# Fitting an antibody to a charged face of taurine–pyruvate aminotransferase

This site on taurine–pyruvate aminotransferase mixes acidic and basic side chains along its helices, with a little hydrophobic surface and a loop alongside. The chemical problem for an antibody Fv is that a charge placed to attract one residue may repel its neighbour. All structures and binding effects here are computed, not measured.

Target sequence: MAIANLKALRDENHVTNVRDNTGPYLQKTLREVFDNHPLIGEVQGTGLVAALQFAEDKSTRRRFANENELAWRCRTIGFEEGVIIRSTLGRMIMAPALIAGRSELDELVEKTKRAIDRTAKEAGLL

Starting Fv: VH: QVQLVQSGAEVKKPGASVKVSCKASGYTFTDYYIHWVRQAPGQGLEWMGYIDPDDGSTKYNEKFKGKATMTSDTSASTAYMELSSLRSDDTAVYYCARLPNFHVGMDYWGQGTTVTVSS VL: DIVMTQSPSTLSASVGDRVTITCKASQSVFFLLAWYQQKPGKAPKLLISDAKVLESGVPSRFSGSGSGTEFTLTISSLQPDDFATYFCQQGRKRIFTFGQGTKLEIK

Co-folded model of the target and the binder:
Amino acid sequence: MAIANLKALRDENHVTNVRDNTGPYLQKTLREVFDNHPLIGEVQGTGLVAALQFAEDKSTRRRFANENELAWRCRTIGFEEGVIIRSTLGRMIMAPALIAGRSELDELVEKTKRAIDRTAKEAGLL
Amino acid sequence: QVQLVQSGAEVKKPGASVKVSCKASGYTFTDYYIHWVRQAPGQGLEWMGYIDPDDGSTKYNEKFKGKATMTSDTSASTAYMELSSLRSDDTAVYYCARLPNFHVGMDYWGQGTTVTVSS
Amino acid sequence: DIVMTQSPSTLSASVGDRVTITCKASQSVFFLLAWYQQKPGKAPKLLISDAKVLESGVPSRFSGSGSGTEFTLTISSLQPDDFATYFCQQGRKRIFTFGQGTKLEIK
């Protein structure tokens, strides 16, 4: 008989919850929120890892010449709003904790959108 | 500054058609959806559909497919909604409202157009 | 389709009261919810977008909260100008539905 480790069971429960619940929820939320956002060219990711790509022209996927500066500024504004966003090559990357529930994911996406919109307004893009 | 001005009140007989206009000013017309929302007397708000003036694409509430036709004229910055085969229960105030594609809140509304269908 | 159910249908209150209006969605709408105020004979006025974002020019006594399936509009200290009908509206998947409305009346 395999003796269940309490830590392993807890970790496996979180993994199962991400696979079956919070991961699909985050991915669906991001796509429904950002698929029509004029400055987001692509939503990438799986589970609780996601990236949002800045685009100057959504239909052609043309990137901003200053995309790294926009993503960096968005990261900074995100920190002010209380969300941790990593920035690289014009992408804004999020990886919330495995223990995050649906309400925490809603908050994450709302604050990320707020940061994107503030960045865009500051740059004269909105 | 942003303004949506709708055509005036209409009185129609059952079986007729009506075309309501919504003229936009103070912003780039093609950057925002135009939604149509109706309110029957003493009733709440009911979403009818929208048009994207940029490419002319539409999305209708299933309830109004075949009843409502939404169009726009970008050169005139004007959206239109035509209601066909009018019935007395089409009597309502019809609003146009604009919506940024990335939001769900309709931030500017027309003044409303009352359509009365006499039985 | 997502049904939006408001409660209460009618609310009587006095100037200075704190009031709350609740909106429930039949399935998650994430934060894709707006609140409107409508006075008789007038078009609706947008108060709050994205569940919690106060629109420009809307007094700070208005606030929104919630996500997923349950949302609340709060007026912290009711003013005479606030007696109106309030609607919530979701816009998930660009299909829009309104709650049935809450009429806020002077007591």

Numbering is sequential along each chain, and antibody residues are marked heavy or light.

## Round 1: heavy F102G

With heavy F102G, predicted binding rises, and the edit is kept. The phenylalanine rests against target H37, P38 and L126. Glycine gives up that packing and makes a backbone-to-backbone hydrogen bond with target N36.

Elsewhere, heavy H103 gains a hydrogen bond to target D117 and light K52 a salt bridge to target E110. These gains appear to outweigh the costs: light S28 and S67 lose their bonds to target Y25 and D106, and light D50 now sits near the like-charged target D117.

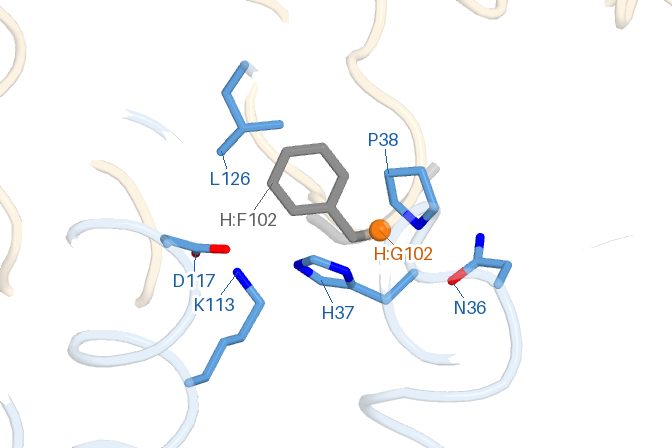
Heavy F102G, old side chain in gray and new in orange, with target N36, H37, P38 and L126 in blue. Each close-up shows one of several predicted models, with close polar atoms joined by dashes; the text follows the consensus of the predictions, so the two can differ.

## Round 2: heavy H103R

Heavy H103R is likely a major setback. Histidine hydrogen-bonds to target K113 and D117, whereas the arginine variant cannot be placed reliably. Arginine could pair with the aspartate in principle, but its length and its positive charge beside the lysine may interfere.

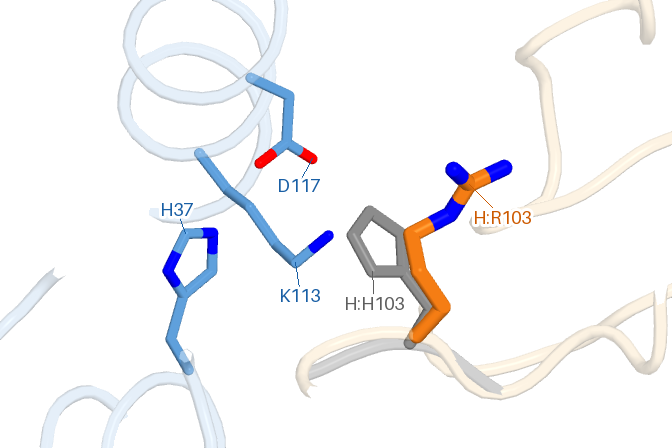
Heavy H103R with target H37, K113 and D117.

## Round 3: heavy G102S

Per the model, heavy G102S probably lowers affinity sharply. Glycine bonds to the backbone of target N36, and with serine no dependable binding arrangement emerges. The contacts do not explain why so small an addition costs so much.

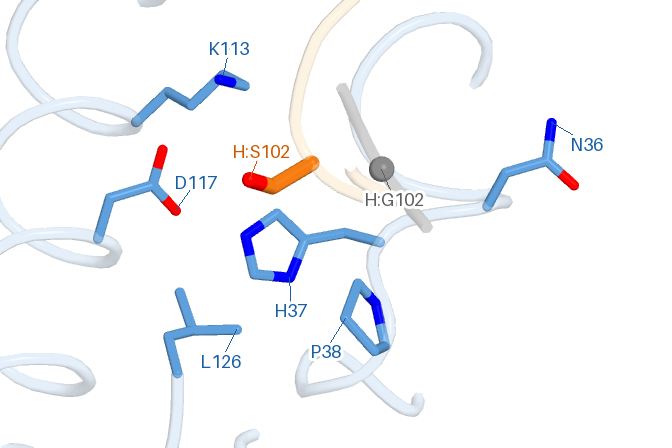
Heavy G102S with target N36, H37, K113 and D117.

## Round 4: light R94D

With light R94D, modelled binding drops steeply. The arginine only grazes target N36, yet aspartate leaves the complex uncertain. Reversing the charge may contribute, though that faint contact is no explanation by itself.

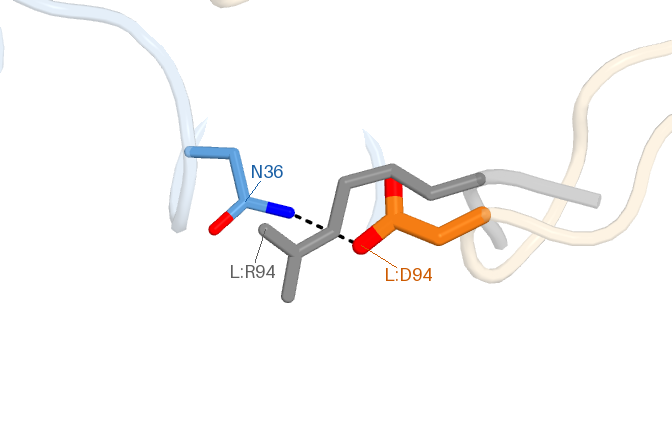
Light R94D with target N36.

## Round 5: heavy G102M

Heavy G102M is likely a large step backward. Methionine might be expected to recover the packing that phenylalanine had, but it yields no convincing fit. Its flexible side chain may unsettle the backbone bond to target N36 without offering a substitute.

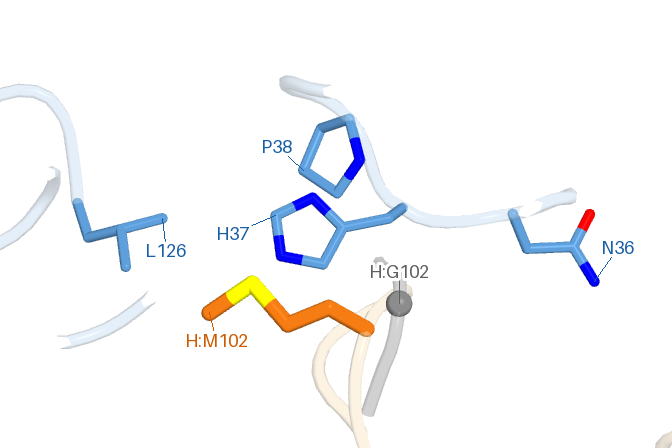
Heavy G102M with target N36, H37, P38 and L126.

## Round 6: light R92H

The model suggests that light R92H greatly lowers affinity. Arginine forms a salt bridge with target E32, despite the nearby positive charge of target K28. Histidine, shorter and mostly neutral, probably cannot keep that bridge, and the variant has no reliable placement.

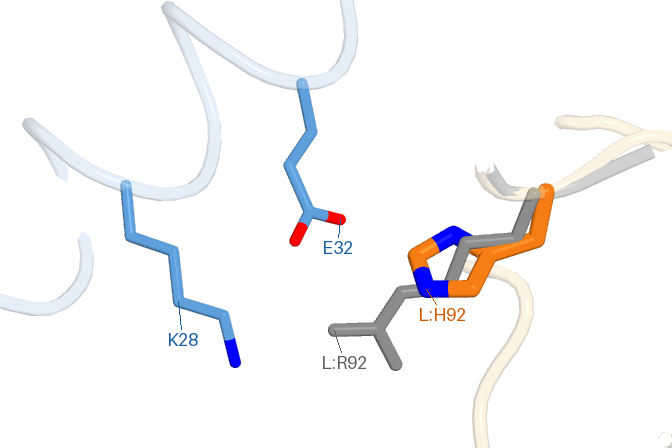
Light R92H with target K28 and E32.

## Round 7: light D50S

With light D50S, computed binding falls a long way. Aspartate lies against target K113 and forms a salt bridge with it, while the serine variant's position is unresolved. Losing the bridge seems to matter more than relieving repulsion from target D117.

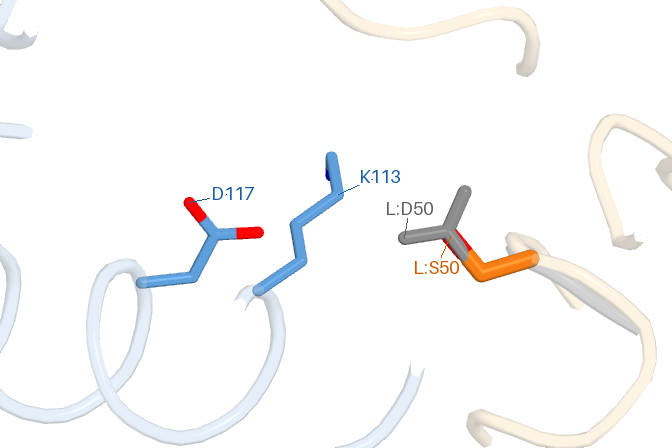
Light D50S laid onto the earlier design's pose, with target K113 and D117.

## Round 8: heavy G102N

Heavy G102N is likely a wash, so glycine stays. Asparagine trades the backbone bond to target N36 for one to target K113, and also hydrogen-bonds to target D117. Heavy H103 loses its bonds to those last two residues, and light K52 loses its salt bridge.

In return, light S28 bonds to target Y25 again, and light F30 and L32 gain packing against target K28 and V33. The exchanges apparently cancel. Since asparagine is tolerated and serine is not, size alone cannot govern this position.

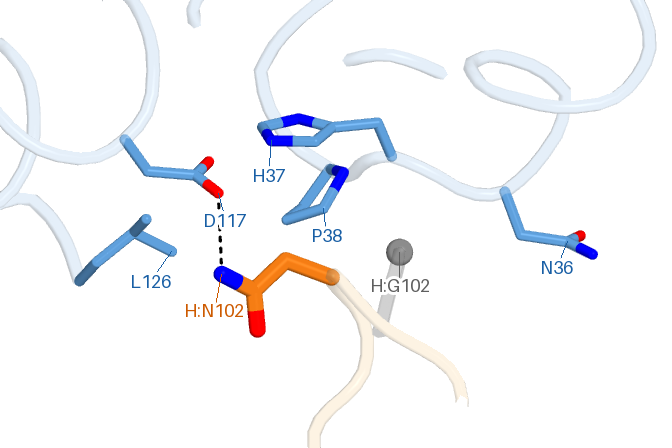
Heavy G102N with target N36, H37, P38 and D117.

## Round 9: light R94W

Per the model, light R94W probably cuts affinity severely. Arginine's glancing touch on target N36 gives way to a complex too uncertain to interpret. Tryptophan and aspartate both remove a long, positive side chain, which may be their common problem.

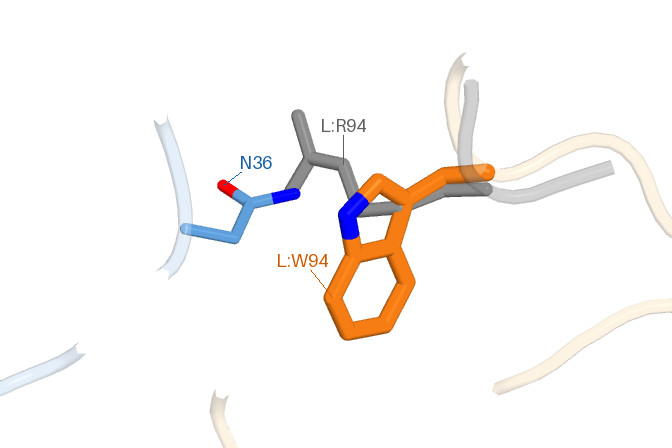
Light R94W with target N36.

## Round 10: heavy N101K

With heavy N101K, predicted binding rises strongly, and heavy N101K/F102G becomes the best design so far. Asparagine and lysine both sit against target P38. Nearby, target K113 switches its hydrogen bond from heavy H103 to the backbone of heavy G102. The loop may be better seated, but this modest change does not fully account for so large a gain.

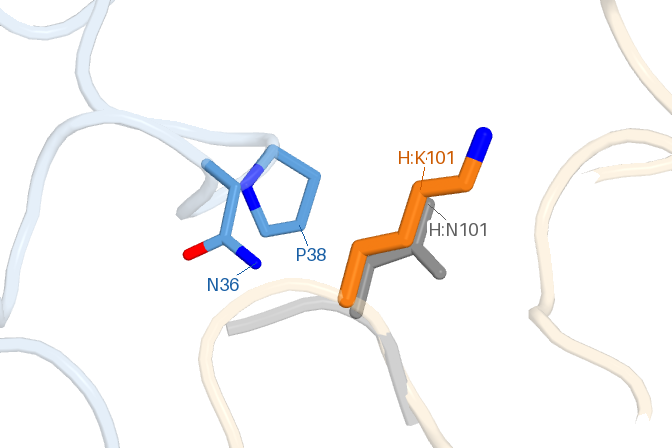
Heavy N101K with target N36 and P38.

## Round 11: light R94T

Light R94T is likely a setback. In the best design so far, arginine leans on target N36, which threonine scarcely reaches. Heavy Y33 also loses its hydrogen bond to that asparagine, and light K52 loses its packing and salt bridge with target E110. New contacts from heavy H103, light F30 and light S67 apparently fail to compensate.

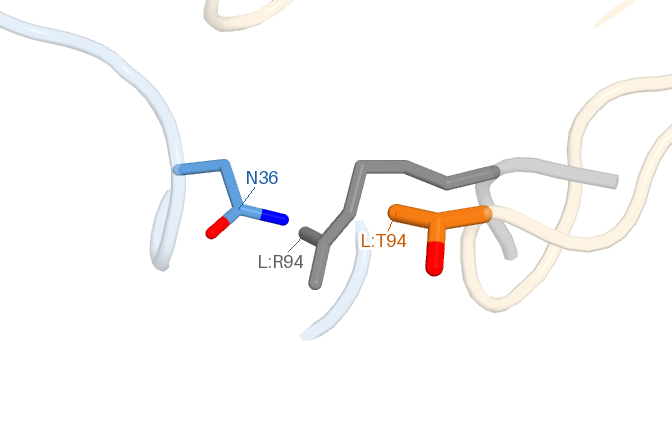
Light R94T with target N36.

## Round 12: light K52Y

Light K52Y is predicted to lower affinity greatly. Tyrosine still touches target E110 but cannot replace lysine's salt bridge. The antibody shifts, and heavy Y33 loses its bond to target N36. Like-charge pairings with target R114 and D117 disappear too, but that relief seems worth less than the lost bonds.

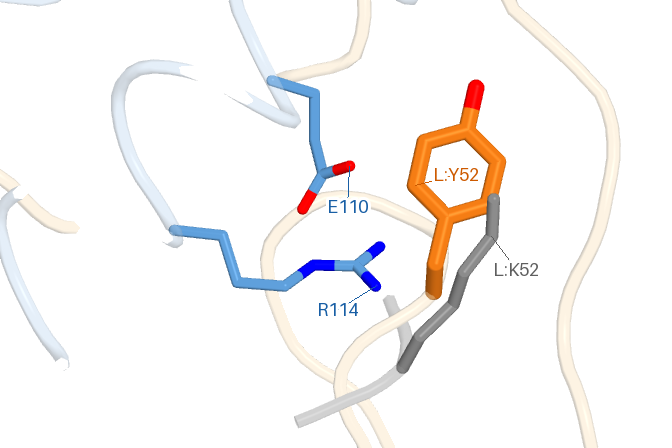
Light K52Y with target E110 and R114.

## Round 13: light F30I

With light F30I, modelled binding rises, and the edit is carried forward. Phenylalanine contacts target T29, while isoleucine settles against target D106, with no other contact changing. The compact, branched side chain may fit better beside these helices.

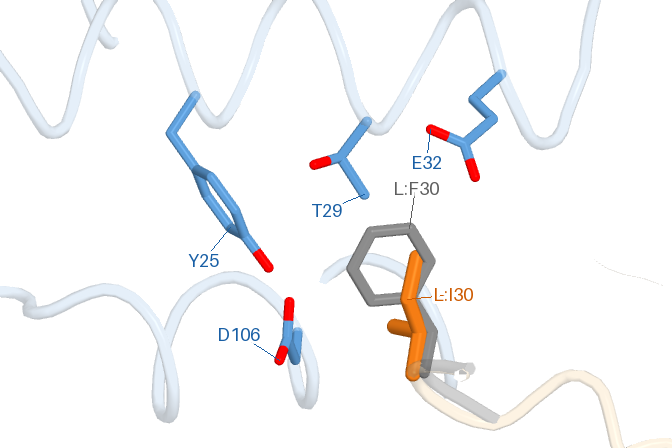
Light F30I with target Y25, T29, E32 and D106.

## Round 14: heavy G102F

Heavy G102F is likely a step backward, so glycine is retained. The restored ring meets target H37 and L126, the backbone bond to target K113 survives, and light I30 adds contact with target T29. However, the backbone bond to target N36 is lost, as is the bond from heavy H103 to target D117. As in round 1, these bonds seem more valuable than the ring's packing.

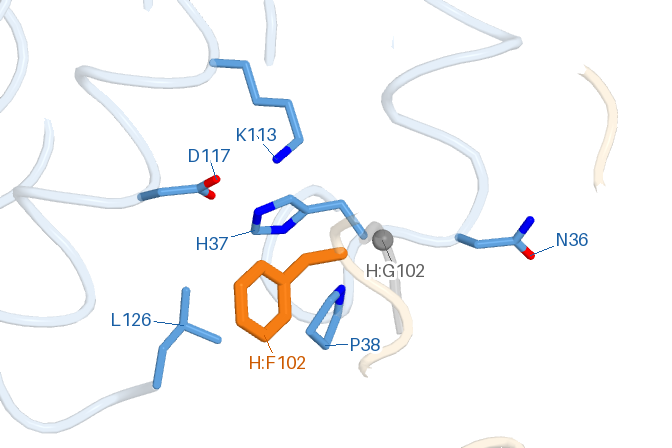
Heavy G102F with target N36, H37, K113, D117 and L126.

## What this target wants

The best design overall combines heavy N101K/F102G with light F30I. It is predicted to bind far better than the start, with a confidently modelled interface.

Final Fv: VH: QVQLVQSGAEVKKPGASVKVSCKASGYTFTDYYIHWVRQAPGQGLEWMGYIDPDDGSTKYNEKFKGKATMTSDTSASTAYMELSSLRSDDTAVYYCARLPKGHVGMDYWGQGTTVTVSS VL: DIVMTQSPSTLSASVGDRVTITCKASQSVIFLLAWYQQKPGKAPKLLISDAKVLESGVPSRFSGSGSGTEFTLTISSLQPDDFATYFCQQGRKRIFTFGQGTKLEIK

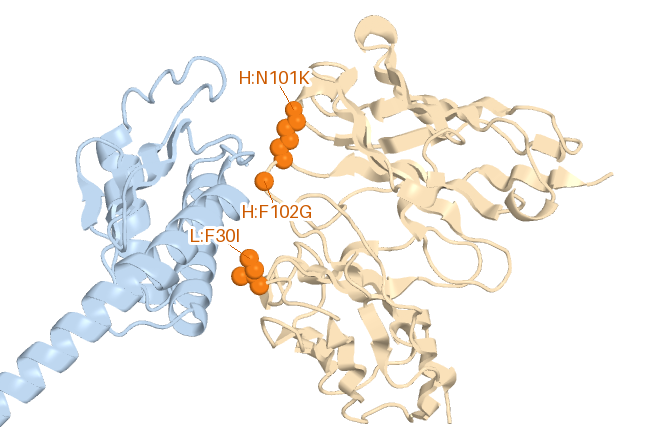
The whole final complex, with the target pale blue, the antibody pale orange and side chains that differ from the start as orange spheres.

On the light chain, the predictions favor matched charges: light D50, K52 and R92 pair with target K113, E110 and E32, respectively. They also favor isoleucine at light 30 and arginine at light 94. Light F31 supplies aromatic packing against target V33, V109, E110 and K113, although no edit tests it.

On the heavy chain, they favor lysine at 101, glycine at 102 with backbone bonds to target N36 and K113, and histidine at 103 bonding to target D117. Heavy Y33 adds a bond to target N36. Asparagine matches glycine at heavy 102 in the one setting tried.

The predictions argue against serine, methionine or phenylalanine at heavy 102 and arginine at heavy 103. They also argue against giving up a salt bridge merely because a like charge lies nearby.